The target is ribosomal silencing factor RsfS, a bacterial protein that keeps the two ribosomal subunits from joining. The binding site combines a stretch of beta sheet with neighbouring helices rich in aromatic side chains, and it includes several acidic residues.

Target sequence: MSDAEKLKDAAVAALEDYKAEDIRVLDVRDLTDVTDYMIVSNGTSSLHTRAVARNMVDDLKKLGHRPLNEEGDGESNDWVLVDYGDVIVHVMMKEARDFYDLEKFWGEDMQQLVKAARESQ

The binder is a nanobody, which starts as: EVQLLESGGGLVQPGGSLRLSCAASGRTSGIISMAWFRQAPGKERELVSEINSGGITRYADSVKGRFTISRDNSKNTLYLQMNSLKPEDTAVYYCNALAIENPLLTHYWGQGTLVTVSS

A model of the two together, with the target as the first chain:
């Protein structure tokens, strides 16, 4: 199991422990060179969303994983991004998750753009 | 860097209409949504309407049915059509773009355009 896969699994386990909902893993290695995996999940409130992200960071630190960056949406407390390099974790409020639809953006839409670019060559 | 420039504000009577425009320039490829916010004197800035990269829209309850957000991707321009304007709609209206500049989330703001609804 690669280091990225171990980190992904550890992040998912922490999100589960702290009751993040609808945890999805996107394998983006064929779509971008920024990261290997994106994890998308939602909390049940702004406070819960922030707590899930903080507790995950603390747990992963005990395992030797430190984030490169942590970001919140400055206009809302309902979206937290944690960047580990090979894994990027999003913890969002359900409304924000549904509206921004990162799973569609990085999944279906980006795959179609990459496929179209390859076929035009 | 994304730059946003609003236009179209002004003075209008109650029941009137205005169309706001916001021209976006710079590195626009990472924008995942664009929005209009407004701030009335003495109040906090509030979301008016937002459109995501896929064209899905949302609206504040106070403007539903009266305002329409739209975007022209060929011109990198965001619009807000405001109909049936009320004195309560008086505010500075700000254009906003939310971008993923991997890995960061960044809000970009315009300078604002004043809308006054008064008889």
């Amino acid at each position: 199991m690669s280091d990225a896969e171990k980190l992904k699994d550890a992040a998912v386990a922490a999100l589960e422990d702290y009751k993040a909902e609808d945890i999805r893993v996107l394998d983006v290695r064929d779509l971008t060179d920024v990261t290997d995996y994106m994890i998308v999940s939602n909390g049940t409130s702004s406070l819960h969303t922030r707590a899930v992200a903080r507790n995950m960071v603390d747990d992963l630190k005990k395992l030797g994983h430190r984030p490169l960056n942590e970001e919140g949406d400055g206009e809302s407390n309902d979206w937290v991004l944690v960047d580990y390099g090979d894994v990027i974790v999003h913890v969002m409020m359900k409304e924000a998750r549904d509206f921004y639809d990162l799973e569609k953006f990085w999944g279906e839409d980006m795959q179609q753009l990459v496929k179209a670019a390859r076929e035009s060559q | 860097e994304v730059q946003l420039l609003e236009s179209g504000g002004g003075l209008v009577q109650p029941g009137g209409s205005l169309r706001l425009s916001c021209a976006a320039s710079g590195r626009t490829s990472g924008i995942i949504s664009m929005a209009w916010f407004r701030q009335a004197p003495g109040k906090e800035r509030e979301l008016v309407s937002e459109i995501n990269s896929g064209g899905i829209t949302r609206y504040a309850d106070s403007v539903k049915g009266r305002f329409t957000i739209s975007r022209d991707n060929s011109k990198n321009t965001l619009y807000l059509q405001m109909n049936s304007l009320k004195p309560e709609d008086t505010a500075v209206y700000y254009c906003n773009a939310l971008a993923i500049e991997n890995p960061l989330l960044t809000h970009y703001w315009g300078q604002g355009t004043l809308v006054t609804v008064s008889s």

Every structure here is computed, and every effect comes from comparing modelled interfaces rather than from measurement. Residues are numbered sequentially along each chain, not by an antibody scheme.

At the start, the binder's CDR1 and CDR2 loops gather around target Phe99 and Tyr100. CDR3 lies across the sheet, meeting target Trp79, Leu81 and their neighbours. Each step makes one or more replacements in the parent, meaning the best design so far.

The first step, S33L+H107F, is predicted to diminish binding greatly. In the parent, Ser33 of CDR1 rests against target Tyr100, while His107 of CDR3 hydrogen-bonds to target Asp73 and touches Glu75. With larger, nonpolar side chains at both positions, the nanobody cannot be placed reliably on the target, so there are no new contacts to interpret. The parent stays.

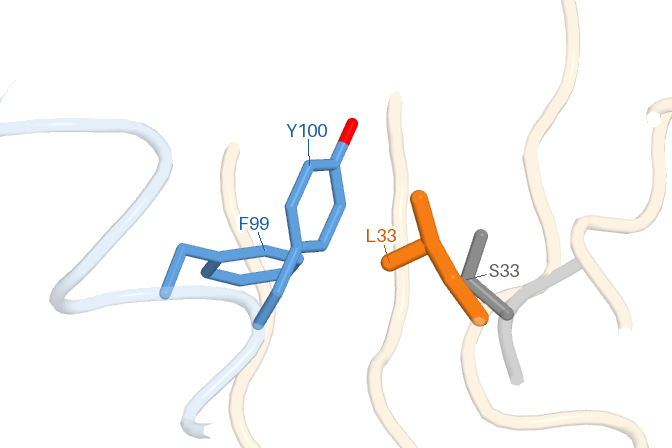
S33L beside target Phe99 and Tyr100, with the old side chain in gray, the new one in orange and target residues in blue. Throughout, dashed lines are the polar contacts of just the one model drawn; a bond that most other predictions lack is treated as absent in the text.

S33L alone also gives a far poorer predicted binder, again without a dependable binding geometry, and is dropped. This replacement is therefore enough to do the damage. A likely reason is that the space beside target Tyr100 fits a small serine but not a branched leucine.

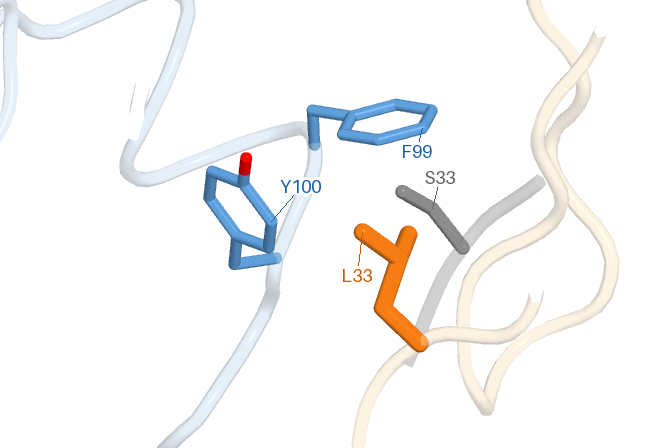
S33L with target Phe99 and Tyr100.

With I56L in CDR2, predicted affinity is about unchanged. Isoleucine only grazes target Phe99, whereas leucine settles against the ring. The closer contact brings no clear benefit, so the parent keeps Ile56.

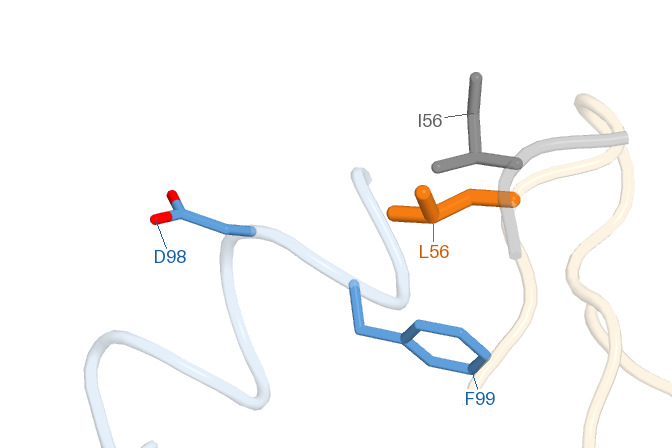
I56L near target Asp98 and Phe99.

S53R+L104Y is predicted to boost binding. In CDR2, Ser53 hardly reaches target Phe105, but arginine lies against that ring and forms a salt bridge with target Asp109. In CDR3, Tyr104 keeps leucine's contacts with target Asn69 and Glu71, adds Leu81 and Asp83, and hydrogen-bonds to the latter. Among other shifts, binder Ile100 meets target Phe105 and binder His107 loses a hydrogen bond to target Asp73. Both new side chains offer packing surface and a polar tip suited to a carboxylate, so either could account for the gain. This design becomes the parent.

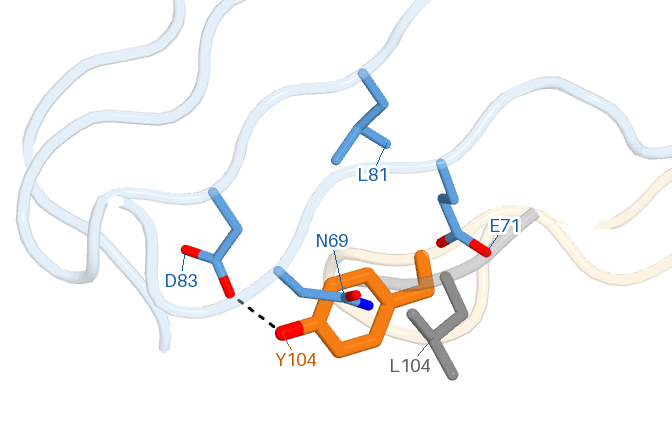
L104Y with target Asn69, Glu71, Leu81 and Asp83.

I32V in CDR1 lowers predicted affinity. Ile32 touches target Trp79, Tyr100 and Phe105, while valine, shorter by one carbon, merely brushes Tyr100. Reaching this aromatic cluster seems to take the longer side chain, and isoleucine stays.

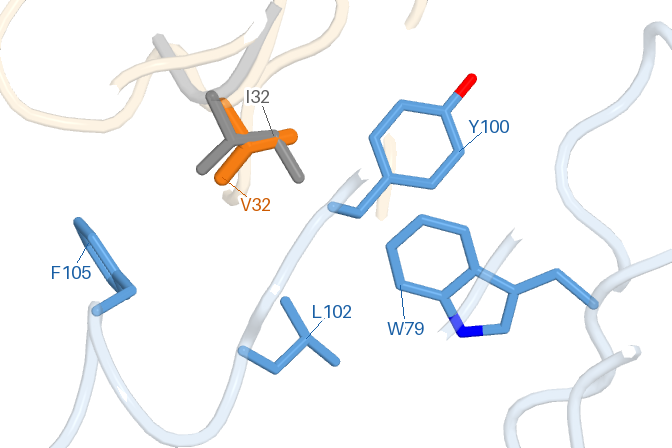
I32V among target Trp79, Tyr100, Leu102 and Phe105.

Next, Y104Q is predicted to be damaging. Glutamine holds on to target Glu71 but gives up tyrosine's other contacts, including the hydrogen bond to Asp83. The salt bridge from binder Arg53 also disappears, and contacts regained by binder Pro103 and His107 do not compensate. A flexible amide apparently cannot stand in for a ring that covers the sheet and positions a hydroxyl. The parent keeps Tyr104.

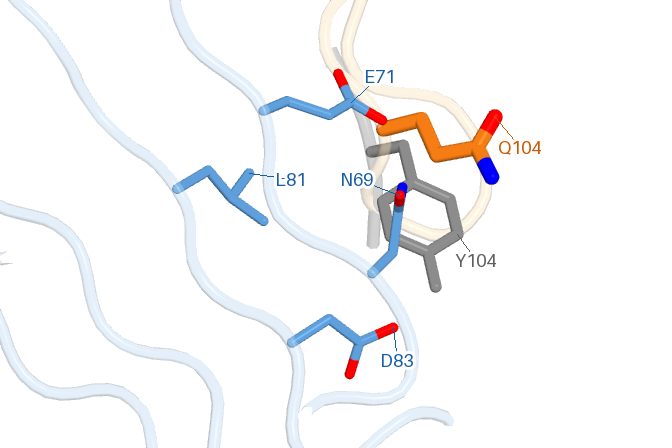
Y104Q facing target Asn69, Glu71, Leu81 and Asp83.

I56R+N102T makes a poorer predicted binder and is set aside. Locally, both replacements add contact: Arg56 leans on target Phe99, and Thr102 in CDR3 keeps asparagine's contact with target Val34 while reaching Trp106. Elsewhere, binder Tyr104 loses target Leu81 and binder Leu105 loses target Asp73. CDR3 may be seated less well, but the contacts do not clearly explain the result.

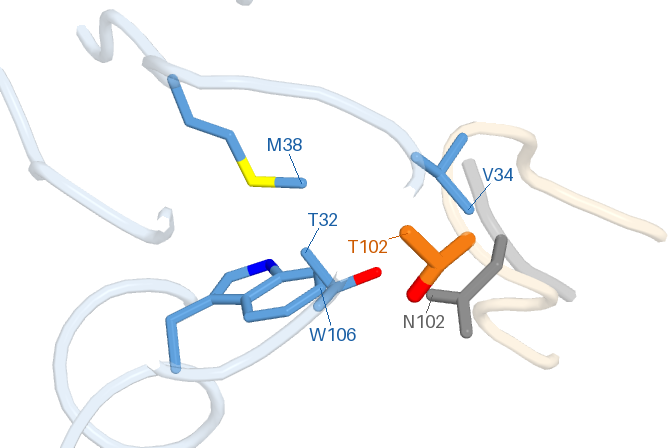
N102T with target Thr32, Val34, Met38 and Trp106.

For Y104T+H107K, predicted affinity is lower. The short threonine only skims target Asn69 and Glu71, leaving Leu81 and Asp83 behind. Lysine lacks histidine's hydrogen bond to the backbone of target Asp73 and scarcely meets Glu75, despite their opposite charges. The loss at binder position 104 echoes the glutamine result, though either replacement could contribute. Neither is kept.

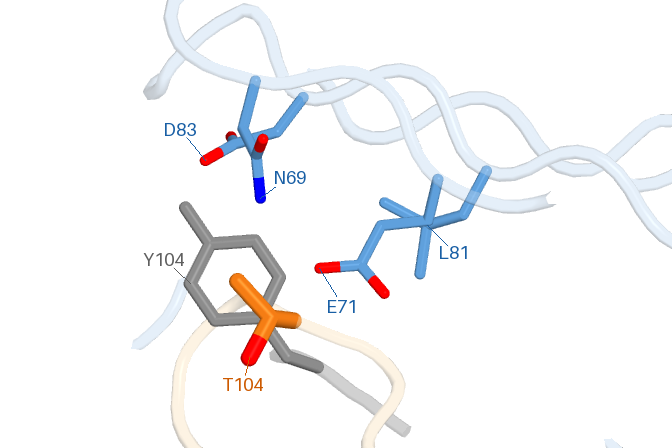
Y104T beside target Asn69, Glu71, Leu81 and Asp83.

G30W+L105Y is predicted to be advantageous. In CDR1, Gly30 has no side chain to offer target Phe105, whereas tryptophan spreads over Phe105, Met110 and Leu113, a hydrophobic helical patch. In CDR3, Leu105 touches target Asp73 and Trp79. Its tyrosine replacement lies against target Trp79, Leu81, His90 and Leu102, and hydrogen-bonds to Trp106. Both rings plausibly bury nonpolar surface that was underused, though their shares of the gain cannot be separated. The pair goes forward in the new parent.

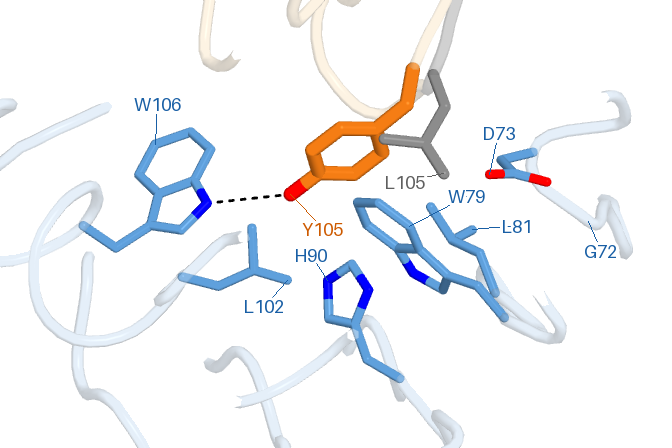
L105Y among target Asp73, Trp79, Leu81, His90, Leu102 and Trp106.

I51V+R53K is predicted to be tolerated, with no clear change either way. Binder position 51 has little contact with target Phe99 as either isoleucine or valine. Lys53 still rests on target Phe105 but makes no salt bridge to Asp109, and binder Ile32 slips off target Trp79. This suggests that the salt bridge is dispensable here, at least when a long side chain remains. The parent is unchanged.

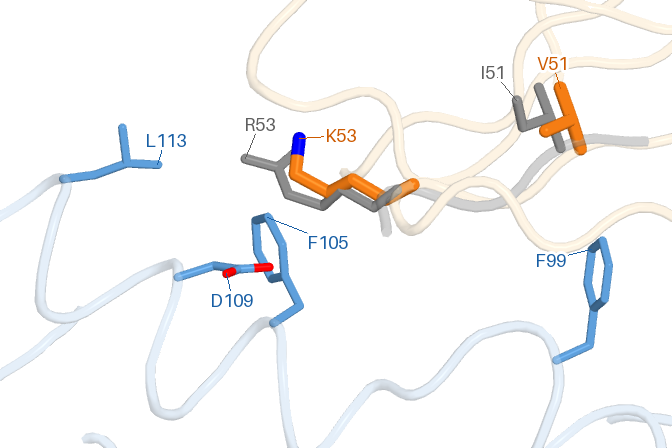
I51V+R53K with target Phe99, Phe105, Asp109 and Leu113.

L98Q+Y104W is predicted to diminish binding. Leu98 in CDR3 sits against target Trp79 and Tyr100, and the polar glutamine largely lets go of both. Trp104 keeps target Leu81 and finds Val34, Met38, Ile88 and Trp106, but abandons Asn69, Glu71 and the hydrogen bond to Asp83. The new hydrophobic contacts appear not to repay the combined losses, and both replacements are discarded.

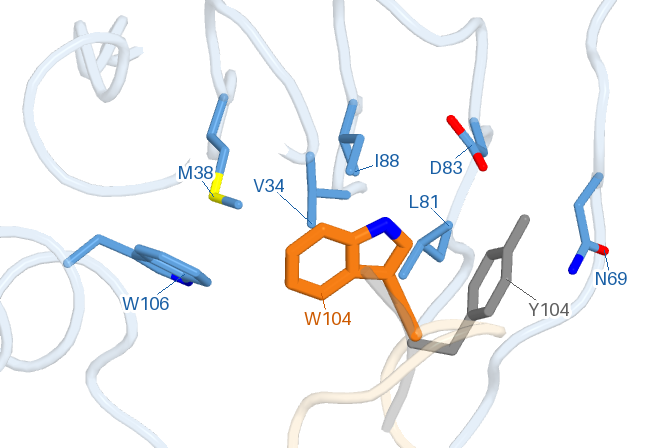
Y104W among target Val34, Met38, Asn69, Leu81, Asp83, Ile88 and Trp106.

With Y105F+H107L, predicted affinity is far lower. The binder's new phenylalanine keeps tyrosine's packing partners but has no hydroxyl to bond with target Trp106. Leu107 retains target Glu75 and loses Asp73, while Arg45 in the binder's framework loses its salt bridge to Glu75. Lost polar interactions are a plausible cause, although this step cannot assign the drop to the hydroxyl alone. The parent stands.

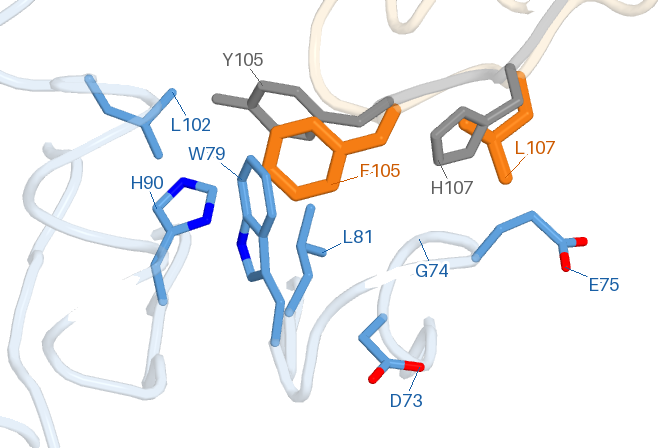
Y105F+H107L with target Asp73, Glu75, Trp79, Leu81, His90 and Leu102.

N102G yields a better predicted binder, which becomes the parent. Binder Asn102 rests against target Val34, while glycine hardly touches it, and binder Ile32 also loses target Trp79. These contacts do not explain the gain. Glycine may let CDR3 turn more comfortably, which would be consistent with the poorer result for the pair containing the more constrained threonine.

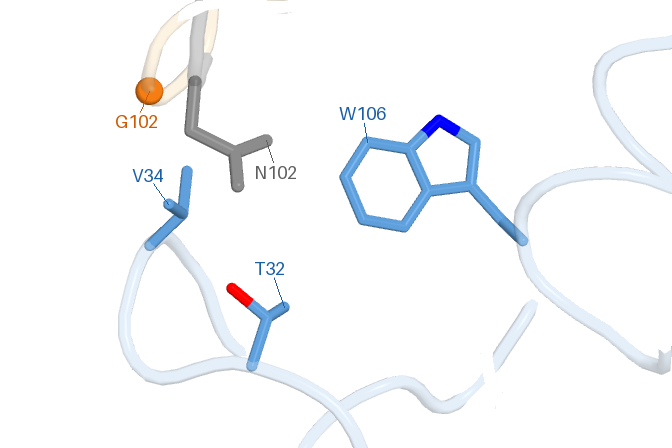
N102G near target Thr32, Val34 and Trp106.

W30G+R53S, which restores two starting residues, is predicted to be damaging. In the parent, Trp30 covers target Phe105 and Met110, and Arg53 engages target Phe105 and Asp109. Neither glycine nor serine maintains any contact with the target. The hold on this helical patch thus seems to matter, and both larger residues stay.

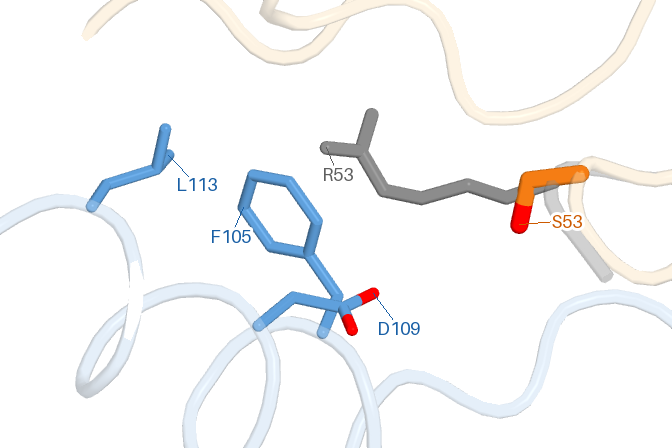
R53S beside target Phe105, Asp109 and Leu113.

N52G+R58M in CDR2 lowers predicted affinity sharply and is not kept. Both original side chains lie against target Phe99, with Asn52 hydrogen-bonding to its backbone and Arg58 to target Tyr100. Glycine and methionine lose those bonds and only graze Phe99, while binder Glu50 stops packing against target Tyr100. Together, the original residues appear to form a polar clasp around the two rings.

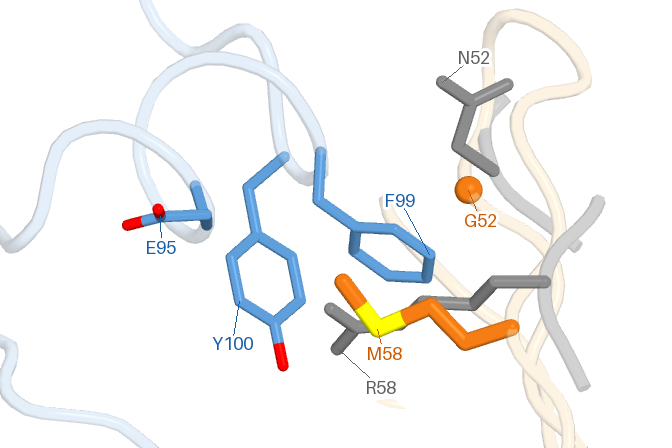
N52G+R58M with target Glu95, Phe99 and Tyr100.

I56L+L98Y leaves predicted binding much as it was. Leu56 again moves closer to target Phe99, and Tyr98 meets target Trp79 and Tyr100 just as leucine does. Binder position 98 seems to accept either an aliphatic or an aromatic surface. The parent is retained.

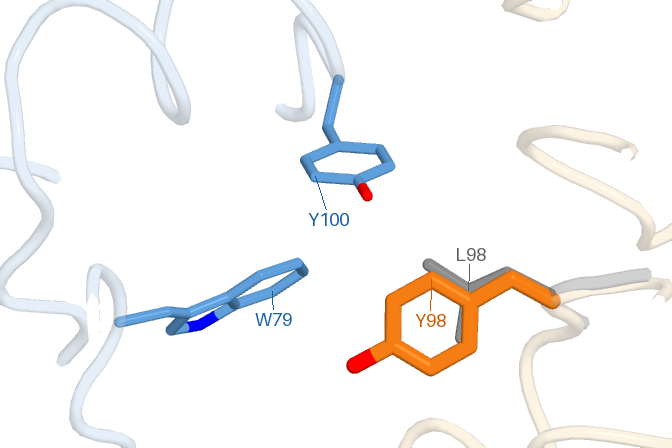
L98Y against target Trp79 and Tyr100.

The best design overall carries G30W+S53R+N102G+L104Y+L105Y. It is a far better predicted binder than the starting nanobody, and its interface is modelled with confidence.

Final sequence: EVQLLESGGGLVQPGGSLRLSCAASGRTSWIISMAWFRQAPGKERELVSEINRGGITRYADSVKGRFTISRDNSKNTLYLQMNSLKPEDTAVYYCNALAIEGPYYTHYWGQGTLVTVSS

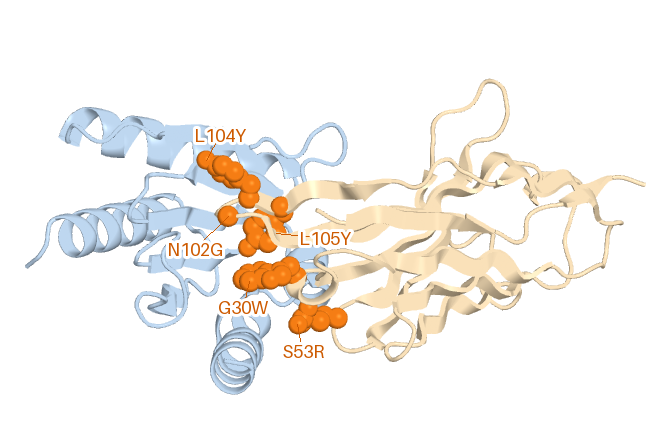
The whole final complex, with the target in pale blue, the binder in pale orange and side chains that differ from the start as orange spheres.

Against this target, the predictions favor aromatic packing joined to well-placed hydrogen bonds. In CDR3, that means tyrosine at position 104, covering the sheet and bonding to target Asp83, and tyrosine at 105, lying against target Trp79 and bonding to Trp106. Around target Phe105, they favor binder Trp30 and Ile32 with a long side chain at 53, either arginine or lysine. Around target Phe99 and Tyr100, they favor keeping the binder's polar Glu50, Asn52 and Arg58, its small Ser33, and leucine or tyrosine at 98. Glycine is preferred at binder position 102, even though it makes little contact.

Single replacements argue against leucine's bulk at binder position 33, a shorter side chain at 32 and glutamine at 104. Among the paired replacements, the predictions warn strongly against stripping the polar groups from binder positions 52 and 58, or from 105 and 107.